# Designing a nanobody against spheroidene monooxygenase

The target is spheroidene monooxygenase from Bacteroidota: MDQITTLTFFKFKNNKFWALKQMGFAQNKLKGVKDLEFYKFLGTGGGQGFSLWPDFSMYAFLGVWKNRDAYKKCFDSFDIFLEYKERADFQRNLELISIKSHGSWNGKNPFKSQKFALRDANKKKAVVLTRATINWNRLFQFWKAVPKASKAIENATGVEFFKGIGEWPFIQQATISIWDNFDSVNKFAYNDKSHSDIIKTTRQNKWYKEDLFSRFYLISDTIKKLN

The starting nanobody, numbered sequentially along its chain: QVQLVESGGGVVQAGGSLRLSCAASGSNFFLLEMAWYRQAPGNVRRLVAAILYLSGDTNYEDSVRGRFTISRDNAENTVSLQMNSLKPEDTAIYYCNVIYFDGAKKKMYESWGQGTQVTVSS

Folding the sequences together gives this model.
Amino acid sequence: MDQITTLTFFKFKNNKFWALKQMGFAQNKLKGVKDLEFYKFLGTGGGQGFSLWPDFSMYAFLGVWKNRDAYKKCFDSFDIFLEYKERADFQRNLELISIKSHGSWNGKNPFKSQKFALRDANKKKAVVLTRATINWNRLFQFWKAVPKASKAIENATGVEFFKGIGEWPFIQQATISIWDNFDSVNKFAYNDKSHSDIIKTTRQNKWYKEDLFSRFYLISDTIKKLN
Amino acid sequence: QVQLVESGGGVVQAGGSLRLSCAASGSNFFLLEMAWYRQAPGNVRRLVAAILYLSGDTNYEDSVRGRFTISRDNAENTVSLQMNSLKPEDTAIYYCNVIYFDGAKKKMYESWGQGTQVTVSS
């Protein structure tokens, strides 16, 4: 079975220069790895949500693996991950199962959705990934709207964690959020006017070329002190 | 593509000072990191000092800490290396290095200067 998505946050007290370089240069170190179906080396924004400034102390790795064994084999043994673990102070690892995913990332949707029993849905935490690739000529218009949308999520009932992530320094193209359950996610999605308004504005003005909205069950959330 | 213009090298007596400068130019780019490397004859190129362009965080090789100061001018996309209390061991070719984001190609790149000779005589 059983595609697994992992999102690992690495926090750096030292080695921030090394960490920044990996955003641009580490991609090739995993090219051709068997059973790694999709991956990204990501920066994060300062504070909660989107930010104008990168967080030079925190980076993320997104991996989409054929199964958990492929994940553990690669993540525990490949040089690039050993280098991260050697240099970072903390690691937070999220293991995720895709429930519903719409849109694309680099031309395809990497997440294979799985069904879970509805009985368990309200007892599991939900993770939401929302991503949009922004046209550069629309950045100013997008950034005028971001504080309102970020505040709306920050104030939402049931949000436990909320962080901007992105493939480029300076630019968080996506958010990742952890919620106490899917009911809280659904209530936010249907009831928040500012989130609804930004979606309408974005489509009307064609701010982005590609979007992605993905929902996951959170299967594991572990924090490890590394150095 | 980002072009680098280096200046400030030369010959100086031990205990003296030099200031190296490197200016980055081009279109549609954002600097992420600027650094100085050096290469003595028969040796590999090694980091001397680096600065994260936006935060101002710096990093120095242990042998130059306290003697060298890296600084930036955000308005001019320029980095400088003030080198004080120079020793003969500091004799090397010094290279400017930048890591930048190209807004048009949407990729990170590394660029190197041509190098400037610093010679410290006894």
């Amino acid at each position: 079975m059983d595609q697994i998505t992992t999102l690992t946050f690495f926090k750096f007290k030292n080695n921030k220069f090394w960490a920044l370089k990996q955003m641009g240069f580490a991609q090739n170190k995993l090219k051709g790895v068997k059973d790694l179906e999709f991956y990204k080396f990501l920066g994060t924004g300062g504070g909660q949500g989107f930010s104008l400034w990168p967080d030079f102390s925190m980076y993320a790795f997104l991996g989409v693996w054929k199964n958990r064994d492929a994940y553990k084999k690669c993540f525990d043994s490949f040089d690039i991950f050993l280098e991260y673990k050697e240099r970072a102070d903390f690691q937070r690892n999220l293991e995720l199962i895709s429930i519903k995913s719409h849109g694309s990332w680099n031309g395809k949707n990497p997440f294979k959705s799985q069904k879970f029993a509805l009985r368990d849905a309200n007892k599991k935490k939900a993770v939401v990934l929302t991503r949009a690739t922004i046209n550069w000529n629309r950045l100013f218009q997008f950034w005028k709207a971001v504080p309102k949308a970020s505040k709306a999520i920050e104030n939402a009932t049931g949000v436990e964690f909320f962080k901007g992530i992105g493939e480029w320094p300076f630019i968080q193209q996506a958010t990742i959020s952890i919620w106490d359950n899917f009911d809280s996610v659904n209530k936010f999605a249907y009831n928040d006017k500012s989130h609804s308004d930004i979606i309408k504005t974005t489509r009307q003005n064609k701010w982005y070329k590609e979007d992605l909205f993905s929902r996951f069950y959170l299967i594991s959330d572990t924090i490890k002190k590394l150095n | 593509q980002v072009q680098l213009v280096e200046s400030g090298g030369g010959v100086v007596q031990a205990g003296g000072s030099l200031r190296l400068s490197c200016a980055a130019s081009g279109s549609n780019f954002f600097l992420l990191e600027m650094a100085w490397y050096r290469q003595a004859p028969g040796n590999v190129r090694r980091l001397v000092a680096a600065i994260l362009y936006l935060s101002g965080d710096t990093n120095y090789e242990d042998s130059v800490r306290g003697r060298f100061t890296i600084s930036r001018d955000n308005a001019e996309n320029t980095v400088s290396l003030q080198m004080n209390s120079l020793k003969p061991e500091d004799t090397a070719i010094y290279y400017c290095n930048v890591i930048y984001f190209d807004g048009a190609k949407k990729k990170m790149y590394e660029s190197w200067g041509q190098g400037t000779q610093v010679t410290v005589s006894s």

All structures and binding outcomes here are computed predictions, not measurements.

## 1. E33S+F101A+K106R

Q: What does E33S+F101A+K106R, in CDR1 and CDR3, do to the starting design?

A: It is predicted to improve binding and becomes the parent. S33 gives up a salt bridge to target K21, but binder A35 and L47 now reach target F17, perhaps because the smaller residue leaves room. A101 keeps target W168 while releasing W136 and P169. R106 trades the lysine's backbone hydrogen bond with target W168 for one to the backbone of I134.

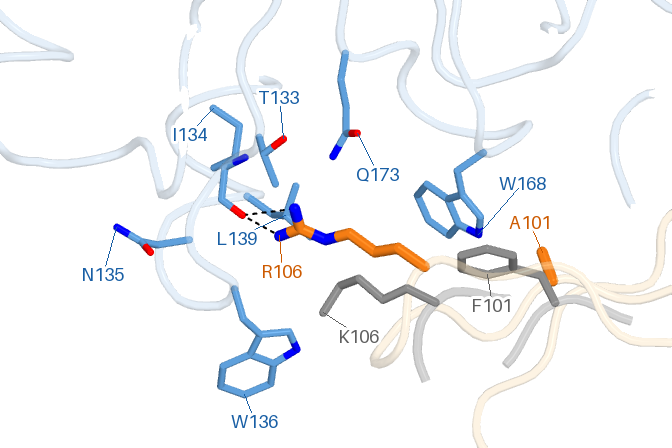
K106R and F101A near target I134, W136 and W168, with old side chains gray, new ones orange and target residues blue. Dashes in these pictures mark polar contacts in a single prediction; the text counts only contacts that most of the models share.

## 2. L54V+M108A+E110T

Q: How does the parent respond to L54V+M108A+E110T, in CDR2 and CDR3?

A: Predicted binding is sharply reduced, and the parent stays. Binder L54 sits among target W53, P54, F56 and F170; M108 spans L20, M23, G24 and P169; E110 rests against F25. The mutant has no reliable pose, but shortening all these side chains plausibly removes too much buried surface.

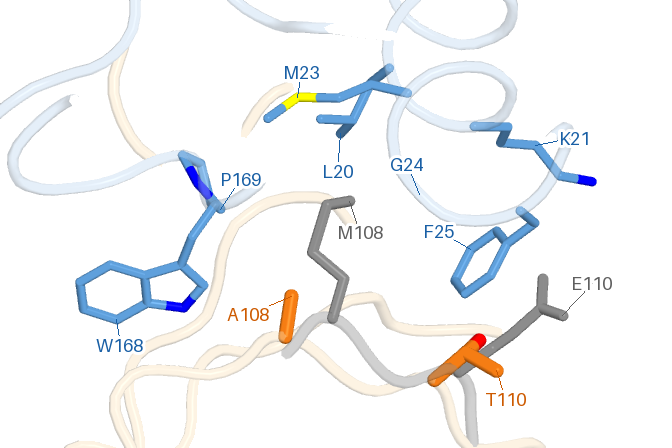
M108A and E110T, overlaid on the parent's pose, near target M23, F25 and P169.

## 3. F30Y+L52A+D57S

Q: What about F30Y+L52A+D57S, in CDR1 and CDR2?

A: This is predicted to impair binding severely and is dropped. In the parent, F30 meets target F170, L52 contacts K16, F17 and F56, and D57 pairs with K16. Alanine offers less nonpolar surface and serine no charge, though without a trustworthy complex those explanations remain inferences.

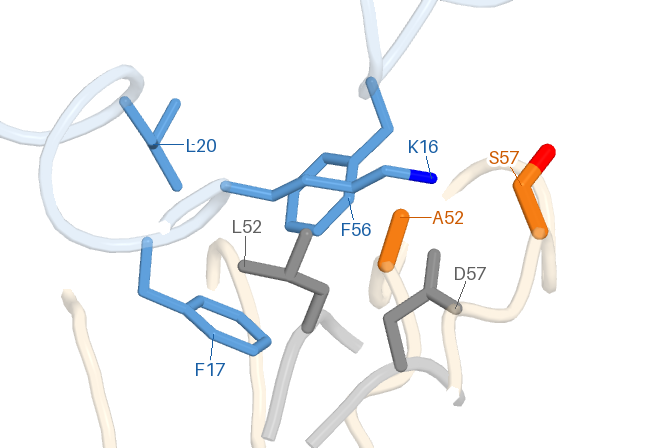
L52A and D57S beside target K16, F17 and F56.

## 4. S33E+L54I+G103I

Q: Where does S33E+L54I+G103I, with a mutation in each CDR, leave us?

A: Predicted binding is reduced, so we keep the parent. I103 adds contact with target W136 and W168, while I54 loses target P54. E33 returns without its salt bridge, and binder A35 and L47 leave target F17. Poorer seating around that ring may outweigh the gain in CDR3.

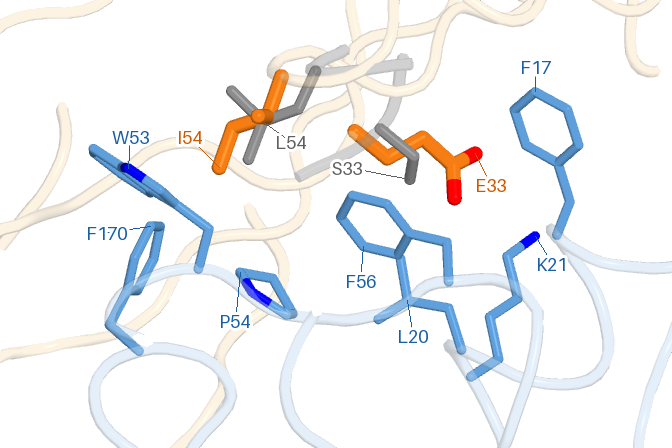
L54I and S33E with target F17, K21, P54 and F56.

## 5. L54I+A104P+Y109E

Q: And if L54I comes with two other CDR3 mutations, as L54I+A104P+Y109E?

A: Predicted binding is improved, and all three carry forward. This time I54 keeps all the leucine's partners. P104 lies against target W136, where alanine had no lasting contact; proline suits an aromatic face and may also stiffen the loop. Binder position 109 only grazes target F25 either way. The proline is a plausible contributor, but is not tested alone.

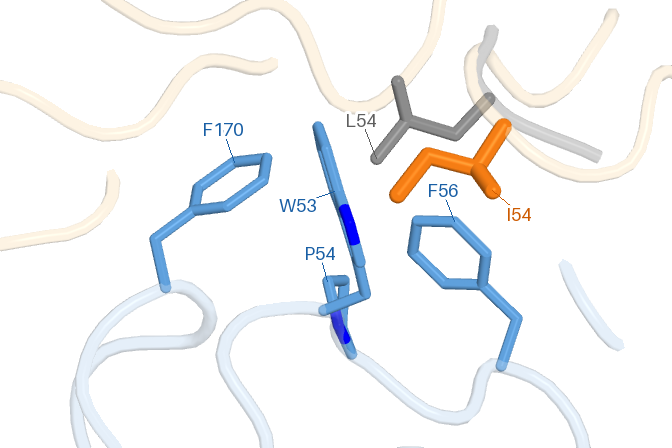
L54I among target W53, P54, F56 and F170.

## 6. S33A+A101L+G103L

Q: What follows from S33A+A101L+G103L, in CDR1 and CDR3?

A: Predicted binding is essentially unchanged, and the parent stands. A33 touches target F17 as serine did. In this parent A101 reaches target W168, P169 and F170, yet the larger leucine keeps only W168, and L103 finds no stable partner. Binder P104 loses target W136 and R106 loses its bond to I134, perhaps offset by R106 reaching W136 and M108 reaching F25.

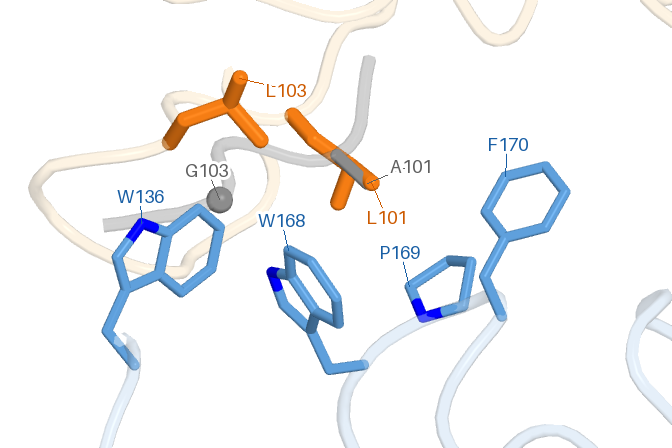
A101L and G103L near target W136, W168, P169 and F170.

## 7. D57W+D102L+E110L

Q: What happens when three acidic residues turn hydrophobic, in D57W+D102L+E110L?

A: Predicted binding falls steeply, no convincing pose emerges, and the mutant is set aside. The parent's D57 forms a salt bridge with target K16, which tryptophan cannot do. D102 has a backbone hydrogen bond with target W168, and E110 contacts F25. Leucine could in principle keep either interaction, so the lost charge pair is the simplest suspect.

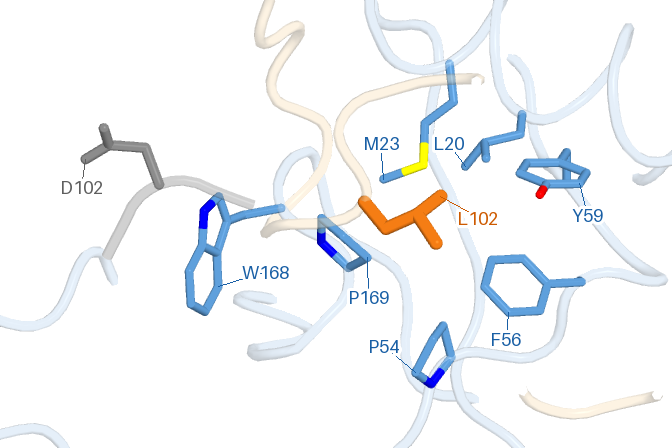
D102L, overlaid on the parent's pose, near target W168 and P169.

## 8. A50K+S55G+I99L

Q: How does A50K+S55G+I99L, in CDR2 and CDR3, fare?

A: It is predicted to impair binding greatly, leaving the parent in place. Binder A50 lies against target F17, I99 meets F17, K21 and F25, and S55 just brushes F56. The mutant cannot be placed with confidence. A long, positive lysine may crowd F17 on a helix already bearing K16 and K21, and leucine's different branching could also matter.

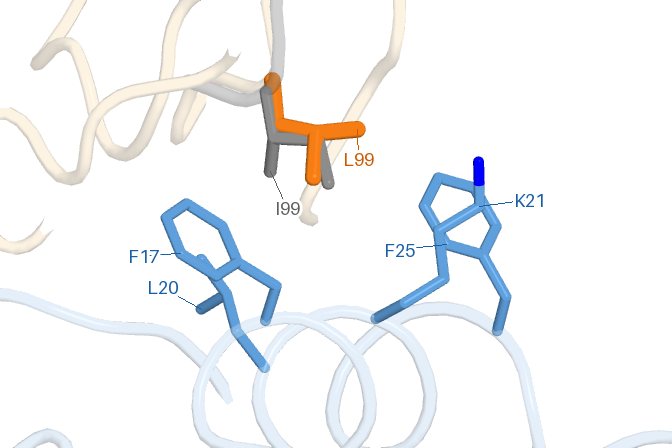
I99L beside target F17, L20, K21 and F25.

## 9. L32A+S33A+G103L

Q: What does L32A+S33A+G103L, in CDR1 and CDR3, bring?

A: The combination is predicted to improve binding and becomes the parent. A32 keeps target L20 but releases P169 and F170, while A33 stays on F17. L103 now lies against target W136 and W168, good partners for a nonpolar chain, and binder N28 and M108 gain W136 and W168 respectively. Mutant 6 shared S33A+G103L, so the difference lies in shrinking position 32, keeping 101 small, or both.

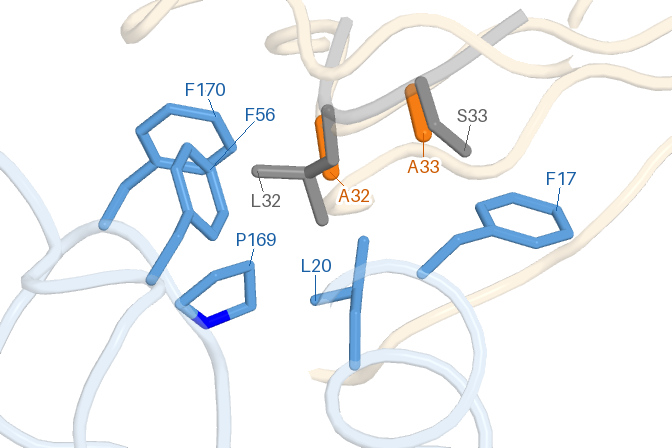
L32A and S33A near target F17, L20, P169 and F170.

## 10. A32L+A33E+S55T

Q: Suppose two starting CDR1 residues return alongside a CDR2 mutation: what does A32L+A33E+S55T do?

A: Predicted binding is reduced, and the parent is retained. L32 swaps target L20 for P169 and F170, T55 contacts F56, and E33 regains its salt bridge to K21. However, binder Y37 loses a hydrogen bond to that lysine, and A35 and L47 again leave target F17. The echo of mutant 4 suggests that glutamate at 33 hinders close seating on the helix.

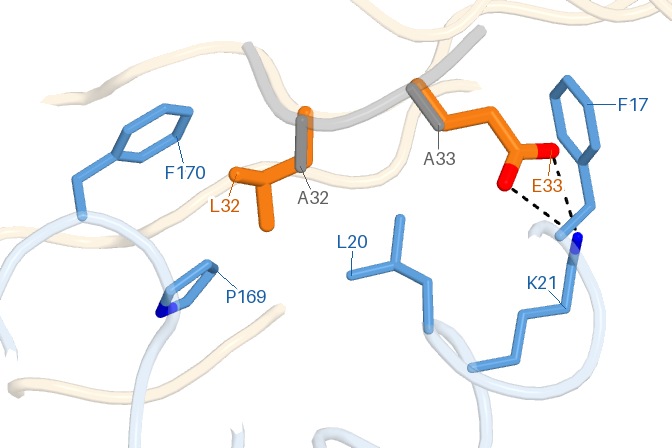
A32L and A33E with target F17, L20, K21 and P169.

## 11. A32K+L103Y+M108D

Q: What is the effect of A32K+L103Y+M108D, in CDR1 and CDR3?

A: A large loss of binding is predicted, with no dependable pose, so nothing carries forward. The parent's A32 touches target L20, L103 meets W136 and W168, and M108 bridges the L20–F25 stretch of helix to W168 and P169. Burying charge at 32 or 108 is probably costly; the tyrosine's share is unknown.

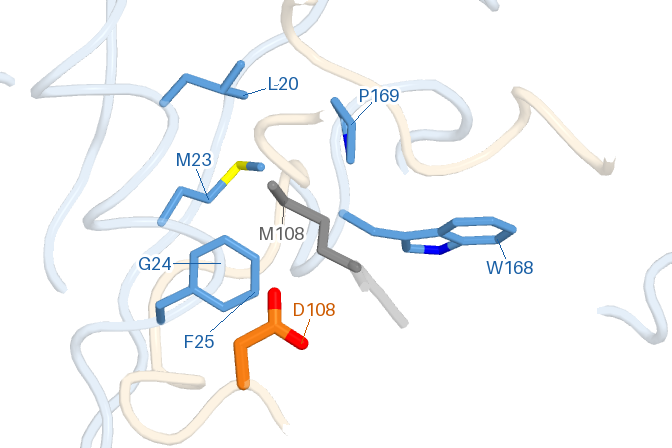
M108D, overlaid on the parent's pose, among target L20, M23, F25 and W168.

## 12. L52I+D57F+I99R

Q: How about L52I+D57F+I99R, in CDR2 and CDR3?

A: Predicted binding is greatly reduced, and we stay with the parent. No credible complex appears, so we reason from the old contacts. F57 cannot form a salt bridge with target K16, R99 would bring positive charge beside K21, and I52 reshapes the side chain lying against F17 and F56.

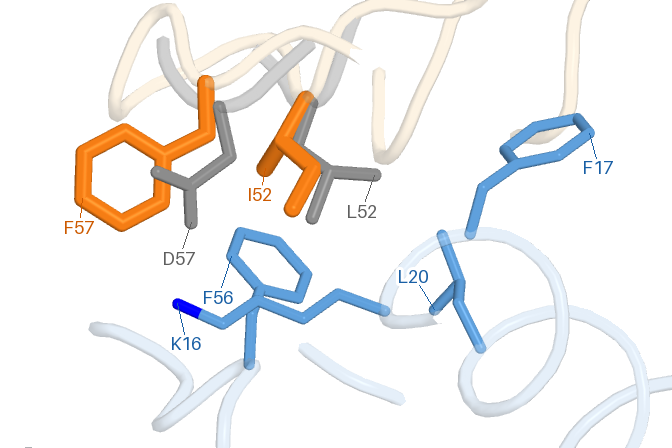
L52I and D57F, overlaid on the parent's pose, beside target K16, F17 and F56.

## 13. A32W+L52Y+M108N

Q: What comes of A32W+L52Y+M108N, spread over all three CDRs?

A: These mutations are predicted to impair binding badly and are discarded. The pose is too uncertain to read. Large rings may not fit where binder A32 meets target L20 and L52 meets F17 and F56. Short, polar asparagine is also unlikely to replace methionine's reach from the target helix to W168.

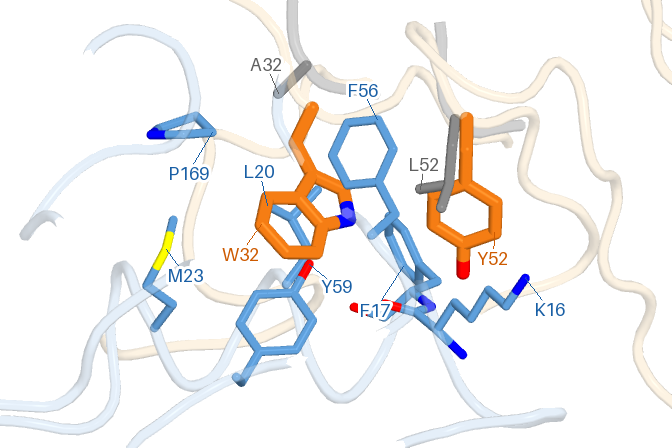
A32W and L52Y, overlaid on the parent's pose, near target F17, L20 and F56.

## 14. L31R+L52F+L103M

Q: What should we expect from L31R+L52F+L103M, again one mutation per CDR?

A: Predicted binding is reduced, and the parent remains. F52 adds target L20 to the leucine's contacts, M103 adds I171, and R31 skims F170 as leucine did. Binder E110 gains a salt bridge to target K21, while D57 fits less closely against K16. These mostly added contacts do not explain the decline.

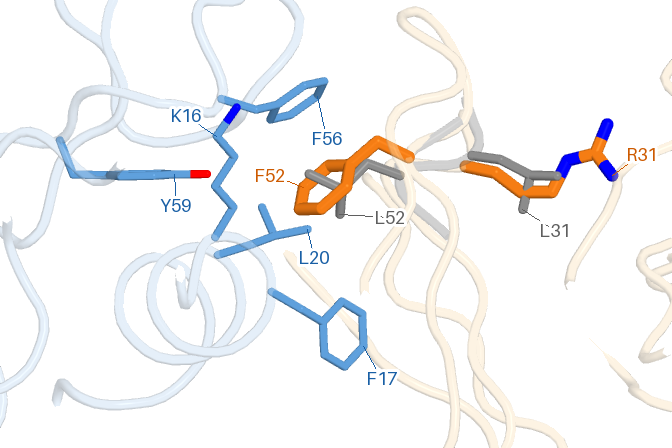
L52F and L31R with target K16, F17, L20 and F56.

## What this target wants

The best design is mutant 9, which differs from the start by L32A+E33A+L54I+F101A+G103L+A104P+K106R+Y109E. Its predicted binding is much improved over the start, and its modelled interface is moderately confident.

Its sequence is: QVQLVESGGGVVQAGGSLRLSCAASGSNFFLAAMAWYRQAPGNVRRLVAAILYISGDTNYEDSVRGRFTISRDNAENTVSLQMNSLKPEDTAIYYCNVIYADLPKRKMEESWGQGTQVTVSS

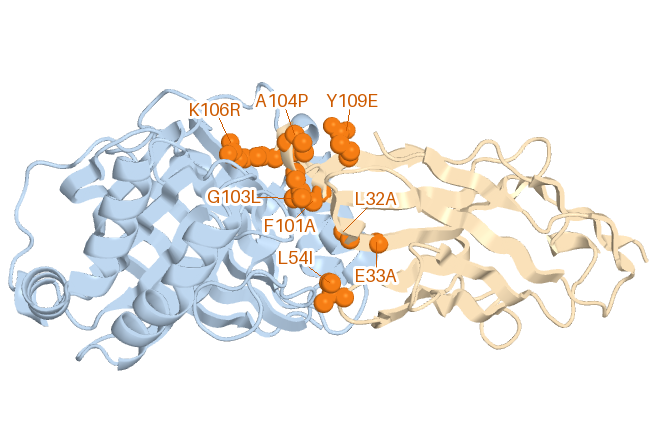
The final complex, with the target pale blue, the binder pale orange and side chains that differ from the start as orange spheres.

Since mutations came in groups, preferences at single positions are inferences. Against the target helix, the predictions favor small residues at binder 32, 33 and 50, with A35, L47, L52 and I99 completing a nonpolar surround for target F17. Binder D57 supplies an acid for target K16, and framework Y37 a hydrogen bond to K21.

Against the target's aromatic loops, they favor leucine or isoleucine at binder 54, alanine at 101, and L103 and P104 beside target W136. Long side chains suit binder 106 and 108: arginine reaches the backbone of target I134, and methionine links the helix to W168 and P169.

The predictions disfavor combinations that remove the acid at binder 57, shorten 108, replace L52, restore glutamate at 33, or put positive charge at 32, 50 or 99.